Client: The target is a bacterial multi-ubiquitin domain-containing protein, possibly just one domain of it: MTNDKEKKVKQTTIIVNGREKTVSGKEIGFDELVRLAFEKPPIGQNICFTITFRKAMGNKPEGTLAEGDTVKVKKGTIFNVTATDKS

The starting design is a 67-residue minibinder: NLKLPKYKTLDGAIRGLREASSDFGNPERDQREDPEEYDEDDLRELRKHRIIYLSAIRQVARLARQQ

The two are predicted to dock like this:
């Protein structure tokens, strides 16, 4: 039991809609960002989420995150998550 | 491990060099500005991109001489 140490998990502080959030790992996806942005996300067939980012790590520091893609994050990476009702 | 792109034409090599320049240059600048954010795995990826970039430069030079 004493030799079964969990490897350290890197935690990264990012900013989502102006609020600090702590995430584990170096990549974050679309669905997790929606969950971080909204305690109770809007629900409906006409709800559309748009995610933009800046100060991301590595090759692409800013842009728009598509569903199914991820962003490599570092301390201070900034996300803006917008919900739009297209009804 | 490291798979180096191989270019057959000068046009292909020039396009590859532009991509490789960004793939190395952007994270290299980021690492200099935020070195504490780059662990050993990140540094290994950065070194890999550097090698690909230098290979693309050599291939452009070689293909340009064959014109």
């Amino acid at each position: 039991m004493t030799n079964d140490k969990e490897k350290k998990v890197k935690q990264t502080t990012i900013i989502v809609n102006g609020r600090e959030k702590t995430v584990s790992g170096k990549e974050i996806g679309f669905d997790e960002l929606v969950r971080l942005a909204f305690e109770k996300p809007p629900i409906g067939q006409n709800i559309c989420f748009t995610i933009t980012f800046r100060k991301a790590m590595g090759n692409k520091p800013e842009g728009t995150l598509a569903e199914g893609d991820t962003v490599k994050v570092k301390k201070g990476t900034i996300f803006n998550v917008t919900a739009t009702d297209k009804s | 491990n490291l798979k180096l792109p191989k270019y057959k034409t000068l046009d292909g090599a020039i396009r590859g060099l532009r991509e490789a320049s960004s793939d190395f240059g952007n994270p290299e600048r980021d690492q200099r500005e935020d070195p504490e954010e780059y662990d050993e795995d990140d540094l290994r990826e950065l070194r890999k991109h550097r090698i690909i970039y230098l290979s693309a430069i050599r291939q452009v030079a070689r293909l340009a001489r064959q014109q």

How does it sit on the target?

Consultant: Every structure and outcome here comes from a prediction model, and none is confirmed by experiment.

The binder's first helix lies against a target loop. Binder Asp23 and Asn26 hydrogen-bond to target Asn59, while binder Pro27 rests on target Gly58 and Asn59. Binder Asp30 hydrogen-bonds to the Gly58 backbone and forms a salt bridge with target Lys74.

In the binder's following loop, Asp34 and Glu37 also meet Lys74, Tyr38 lies against target Met57, and Asp39 pairs with target Lys26. From the binder's second helix, Asp42 reaches target Lys26, Lys72 and Met57.

Client: What does Asp23Leu do to the binder?

Consultant: That mutant scores below the starting design. Leucine cannot make the aspartate's hydrogen bond to target Asn59, which may be the reason, although the model finds no reliable placement for the mutant. The starting design remains the current lead.

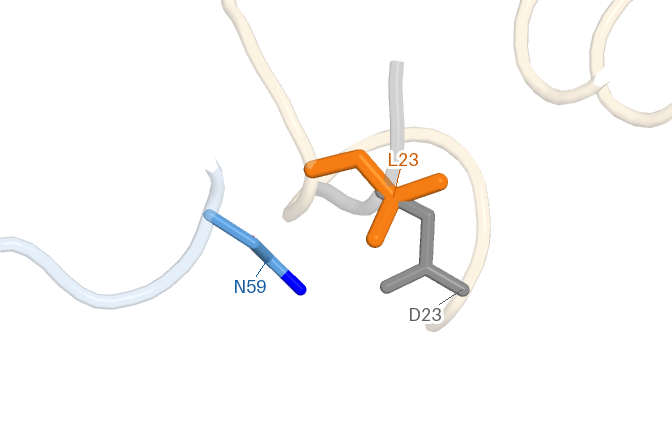
Asp23Leu is overlaid on the earlier pose beside target Asn59, with the old side chain gray, the new one orange and the target blue. Each close-up shows one of several predicted models, with close polar atoms joined by dashes; a bond that most other predictions lack is treated as absent in the text.

Client: And Pro27Trp?

Consultant: It is predicted to stabilize the complex, and becomes the current lead. Tryptophan keeps the contacts with target Gly58 and Asn59 and extends to Lys72, while binder Asp30 now settles against target Met57 and Gly58. The gain could come from the added contact or from removing proline, which tends to distort a helix.

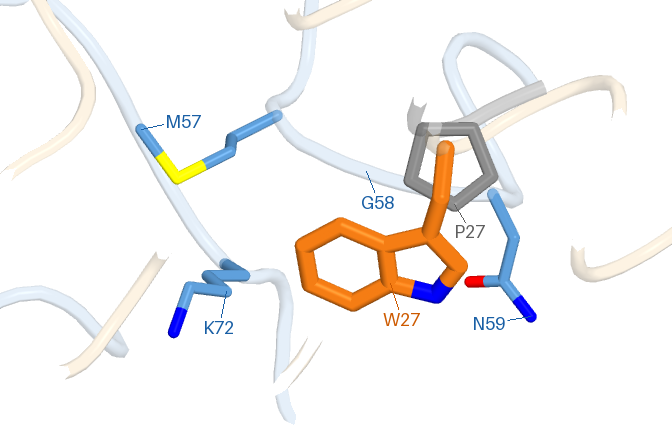
Pro27Trp is shown with target Met57, Gly58, Asn59 and Lys72.

Client: What about Asp23Leu with Trp27 in place?

Consultant: It scores far below the current lead. Here binder Asp23 both touches target Asn59 and hydrogen-bonds to it, whereas the leucine mutant has no dependable fit. A hydrophobic side chain seems a poor partner for that amide in either background.

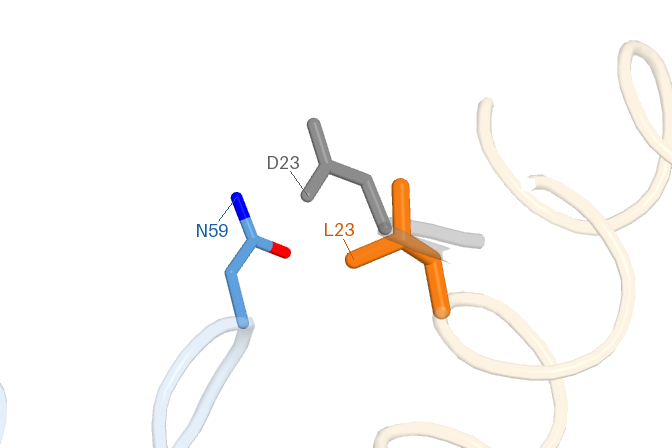
Asp23Leu is shown beside target Asn59.

Client: How do Gly25Leu and Trp27Ala do together?

Consultant: This mutant is expected to be a much stronger binder, and both changes carry into the current lead. Alanine gives up target Lys72 but still lies against Gly58 and Asn59. Binder Asn26 gains contact with target Pro61, and His49, on the binder's second helix, with target Asn59. Binder Glu37 loses a hydrogen bond to the backbone of target Lys75.

Position 25 has no consistent target contact before or after. Leucine may steady the first helix by replacing a flexible glycine, and the small alanine may let the target loop nestle closer, but the credit cannot be divided between them.

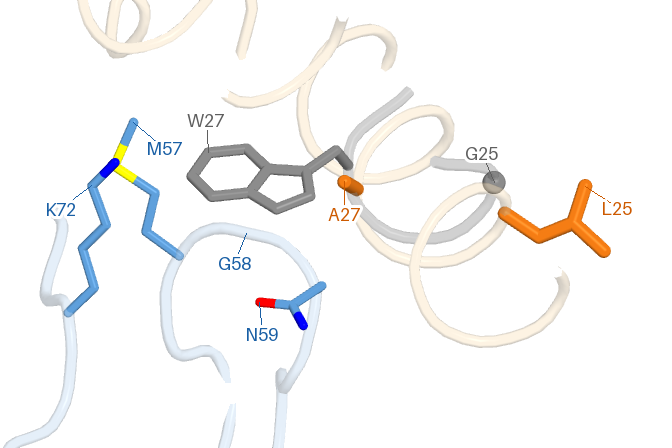
Gly25Leu and Trp27Ala are shown with target Met57, Gly58, Asn59 and Lys72.

Client: What happens with Asp30Ala and Asp41Asn?

Consultant: By the model, the mutant is far less likely to bind, so neither change is kept. Binder Asp30 links target Met57, the Gly58 backbone and Lys74, while Asp41, on the second helix, has no regular partner on the target. The mutant's position is uncertain. Losing the Asp30 carboxylate is the likelier cause, though both changes remove negative charge from a binder facing lysines.

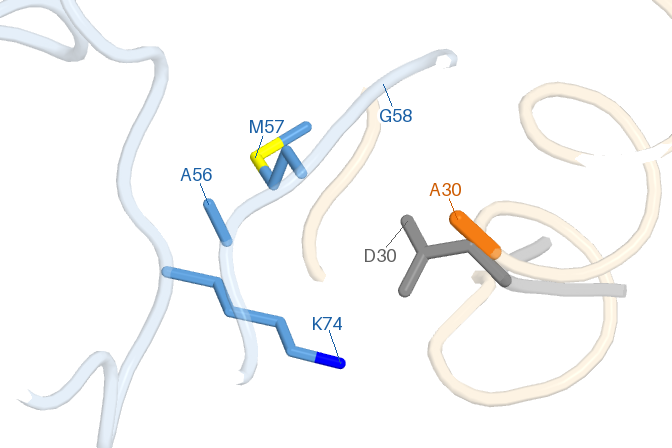
Asp30Ala is shown with target Ala56, Met57, Gly58 and Lys74.

Client: And Asn26Gln?

Consultant: It is predicted to destabilize the complex greatly. In the current lead, Asn26 hydrogen-bonds to the backbone of target Asn59 and fits against that residue and Pro61. Glutamine offers the same amide one carbon farther out, yet no convincing arrangement emerges, which suggests that reach matters here.

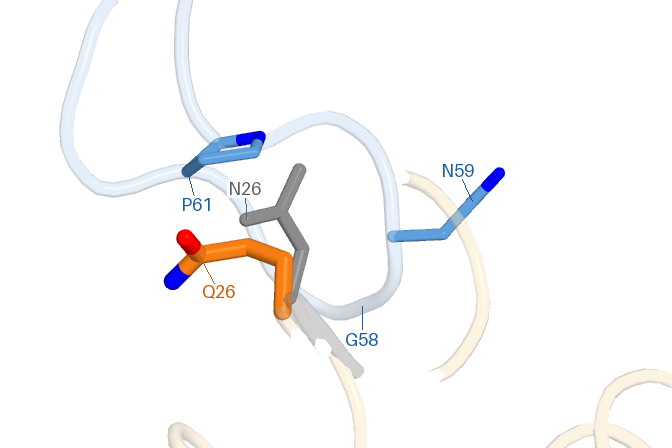
Asn26Gln is overlaid on the earlier pose with target Gly58, Asn59 and Pro61.

Client: How does Asp23Tyr compare?

Consultant: It scores far below the current lead. Tyrosine still touches target Asn59, but the hydrogen bond is gone. Binder Asn26 also loses target Pro61, binder Ala27 loses target Gly58, and binder His49 loses target Asn59. Binder Glu37 regains its bond to the target's Lys75 backbone, which does not compensate. The bulky ring appears to disturb the fit along the loop.

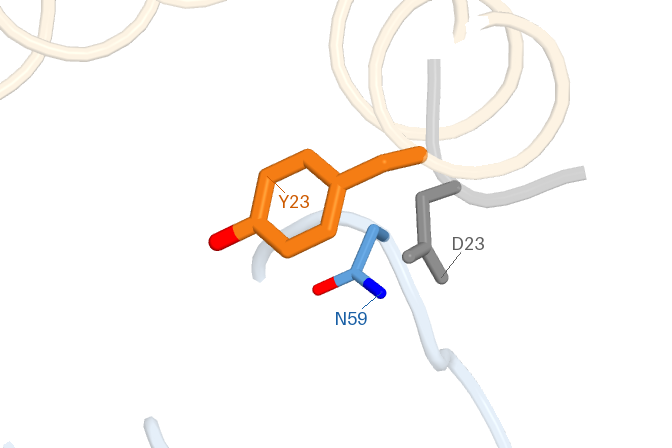
Asp23Tyr is shown beside target Asn59.

Client: What about Asn26Val with Ala27Leu?

Consultant: A much weaker binder is expected. The original pair fits against target Gly58, Asn59 and Pro61, and the mutant cannot be placed with confidence. Valine's side chain cannot hydrogen-bond, and its branching suits helices poorly, while leucine may crowd the loop. Either could be responsible.

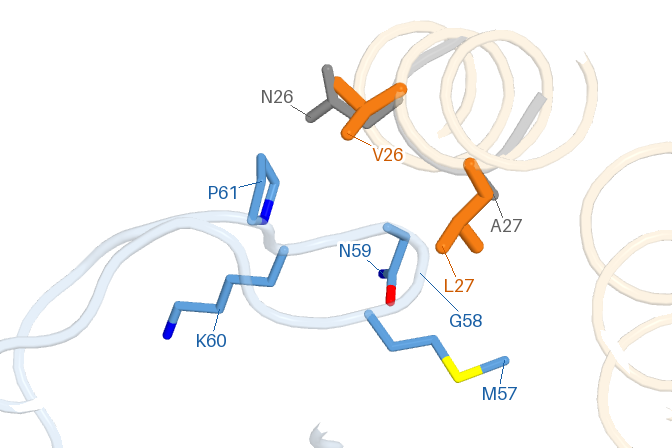
Asn26Val and Ala27Leu are overlaid on the earlier pose with target Met57 through Pro61.

Client: And Glu37Arg?

Consultant: The model makes binding far less likely. Glu37, in the binder's loop, lies against target Lys74, and with arginine there is no clear docking position. Although the glutamate forms no salt bridge in the current lead, reversing its charge probably brings repulsion from the nearby lysines.

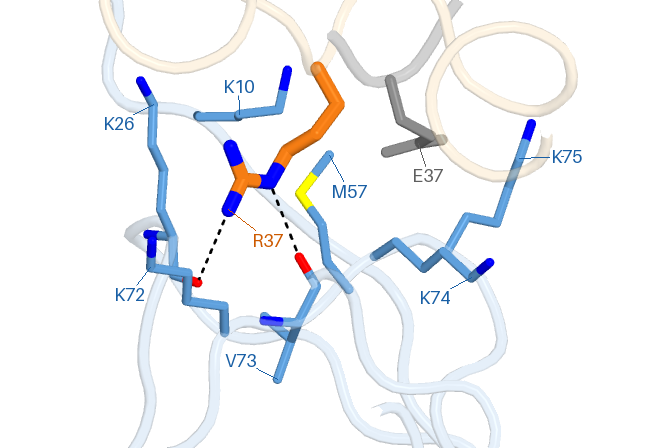
Glu37Arg is shown with target residues including Lys26, Lys72, Lys74 and Lys75.

Client: What does Asp42Ser do?

Consultant: It is predicted to destabilize the complex severely. Binder Asp42 forms salt bridges with target Lys26 and Lys72 and touches Met57. Serine is shorter and neutral, so it cannot replace those charge pairs, which plausibly explains why the mutant has no well-defined fit.

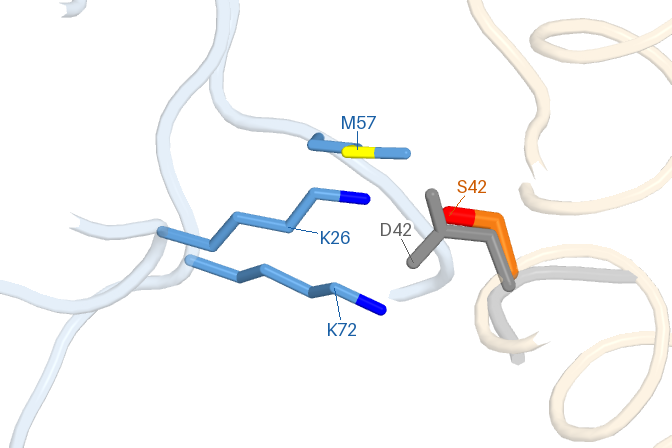
Asp42Ser is overlaid on the earlier pose with target Lys26, Met57 and Lys72.

Client: How about Ala27Trp and His49Phe?

Consultant: Together they score far below the current lead. Tryptophan again adds target Lys72 to its contacts with Gly58 and Asn59, and binder Glu37 recovers its bond to the target's Lys75 backbone. Phenylalanine only grazes Asn59, where histidine rests against it. Since tryptophan scores above proline earlier, position 27 can accept bulk. Alanine may simply suit it better, or the loss may come from replacing the polar histidine.

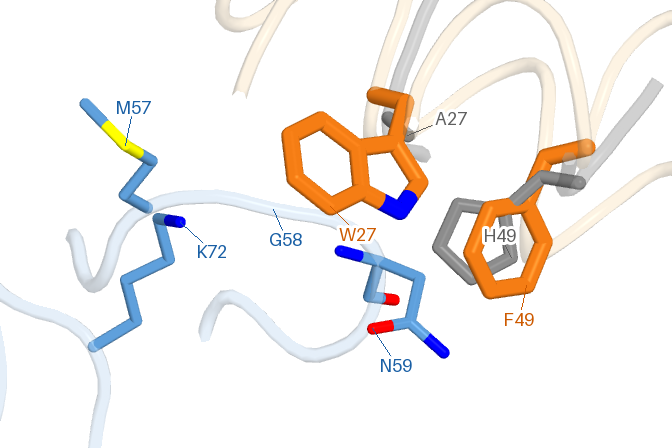
Ala27Trp and His49Phe are shown with target Met57, Gly58, Asn59 and Lys72.

Client: And Asp30Trp?

Consultant: That mutant is expected to bind much more weakly. Tryptophan gives up the salt bridge to target Lys74 and puts a large ring where aspartate fits against Met57 and the Gly58 backbone. No trustworthy placement results. As a single change, it supports the importance of binder Asp30, without separating lost charge from added bulk.

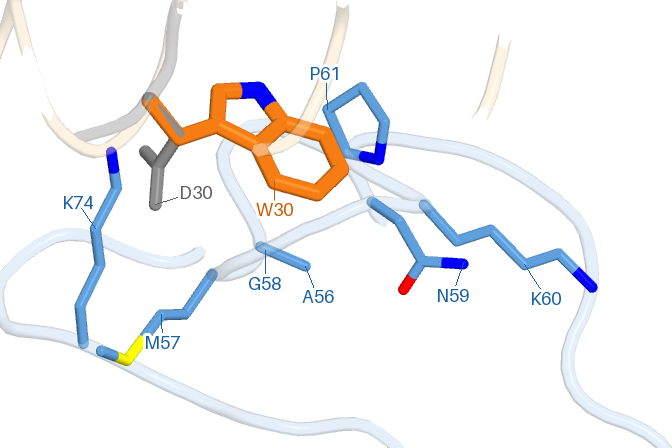
Asp30Trp is overlaid on the earlier pose with target Ala56 through Pro61 and Lys74.

Client: What comes of Asp34Leu with Asp42Glu?

Consultant: Binding is far less likely, by the model. Binder Asp34 normally pairs with target Lys74, and binder Asp42 with target Lys26 and Lys72, but the mutant's contacts are unresolved. Leucine removes a charge, while glutamate keeps one but may hold it too far out. The pair does not show whether glutamate alone would be tolerated.

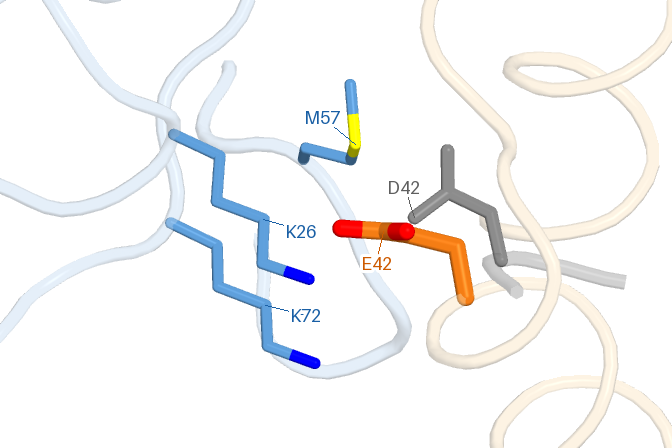
Asp42Glu is shown with target Lys26, Met57 and Lys72.

Client: And Glu37Ile with Asp42Leu?

Consultant: They are predicted to destabilize the complex sharply. The acids facing target Lys74, Lys26 and Lys72 both become hydrophobic, and the model cannot settle on an arrangement. Leucine might suit target Met57, but presumably cannot make up for the salt bridges. That agrees with Asp42Ser, while the isoleucine's share is unknown.

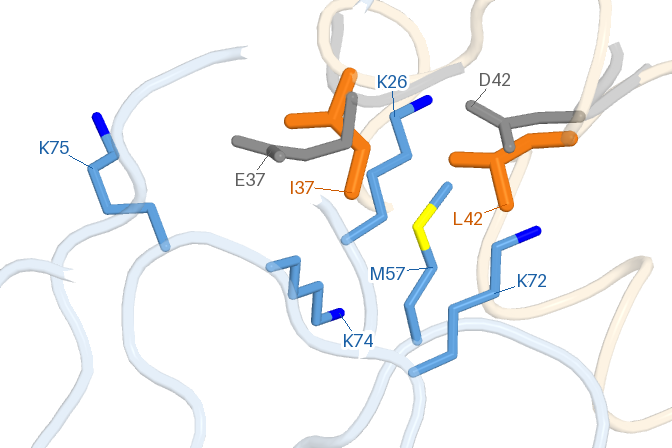
Glu37Ile and Asp42Leu are overlaid on the earlier pose with target Lys26, Met57, Lys72, Lys74 and Lys75.

Client: What about Asp23Gln and Asp39Trp?

Consultant: This mutant scores far below the current lead. It alters both the hydrogen-bond partner of target Asn59 and the loop residue that pairs with target Lys26, and its placement is unreliable. Glutamine can still hydrogen-bond but is longer and neutral, and tryptophan cannot form a salt bridge. Either or both may matter.

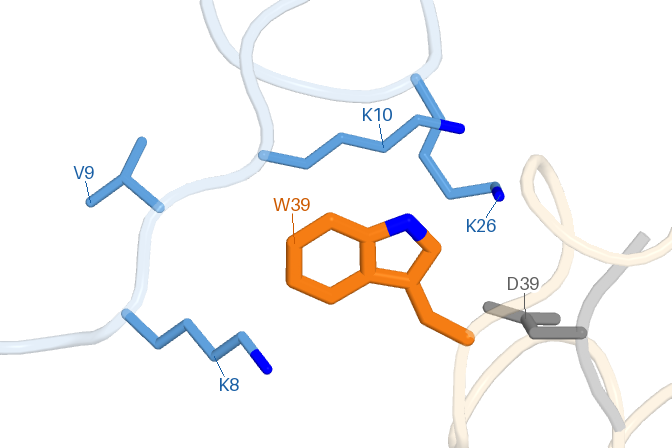
Asp39Trp is shown with target Lys8, Val9, Lys10 and Lys26.

Client: How do Ala27His and Asp39Glu fare?

Consultant: The expectation is a much weaker binder. In the current lead, Ala27 touches target Gly58 and Asn59, and binder Asp39 pairs with target Lys26. The mutant gives no firm structure to compare, so contacts do not settle the cause. Histidine may fit the loop poorly, or the longer acid may misalign the salt bridge.

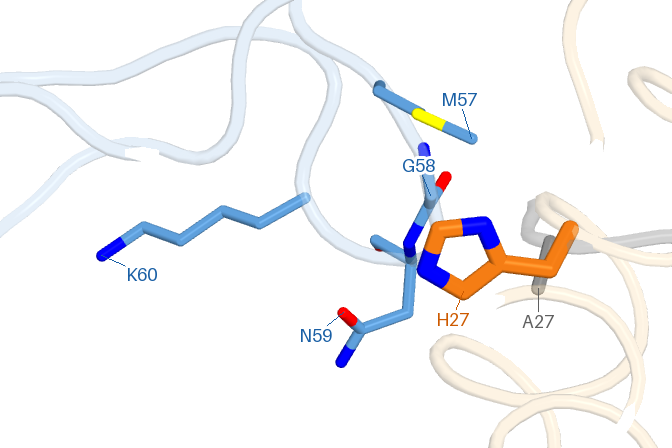
Ala27His is overlaid on the earlier pose with target Met57, Gly58, Asn59 and Lys60.

Client: And Asp39Trp by itself?

Consultant: By the model, it is far less likely to bind. The acid that pairs with target Lys26 gives way to a large neutral ring, and the binder's position becomes uncertain. This change is therefore enough for a large loss, leaving the effect of Asp23Gln in the earlier pair undetermined.

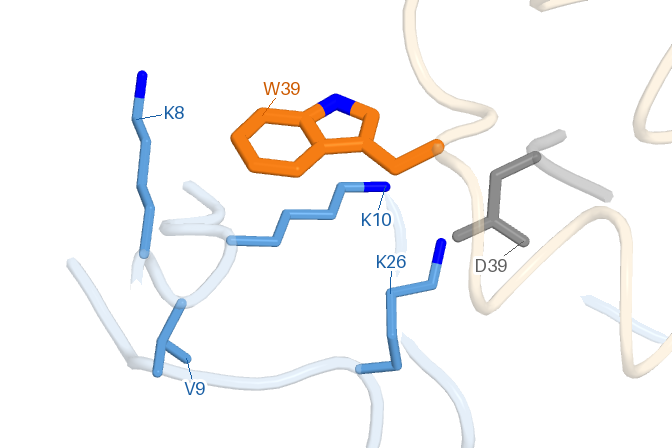
Asp39Trp is shown near target Lys8, Val9, Lys10 and Lys26.

Client: Which design comes out best overall?

Consultant: The one carrying Gly25Leu and Pro27Ala relative to the start. It scores far above the starting design, and its interface is predicted with confidence.

Its sequence is: NLKLPKYKTLDGAIRGLREASSDFLNAERDQREDPEEYDEDDLRELRKHRIIYLSAIRQVARLARQQ

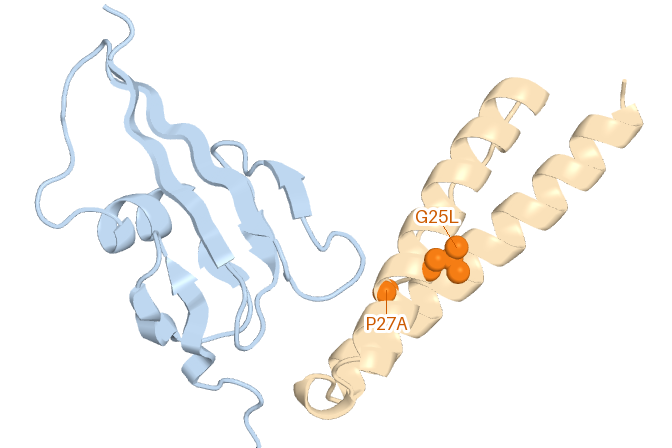
The whole complex is shown with the target pale blue, the binder pale orange and the side chains that differ from the start as orange spheres.

Client: So what does this target want from a binder?

Consultant: The predictions favor acidic side chains facing target Lys26, Lys72 and Lys74. Single changes support binder Asp30, Glu37, Asp39 and Asp42, while the case for Asp34 rests on its salt bridge and a paired change.

Along the target loop from Met57 to Pro61, they favor short hydrogen-bonding side chains, namely binder Asp23 and Asn26. They also favor the helix-friendly combination of Leu25 and Ala27, even though Leu25 makes no lasting contact. Binder Tyr38 and His49 add packing against this loop, but neither is tested alone.

The predictions argue against removing or reversing the interface's negative charges, putting leucine or tyrosine at binder position 23, lengthening Asn26, or keeping proline at 27. Even swapping aspartate for glutamate at 39 or 42 deserves caution, though that evidence comes only from paired changes.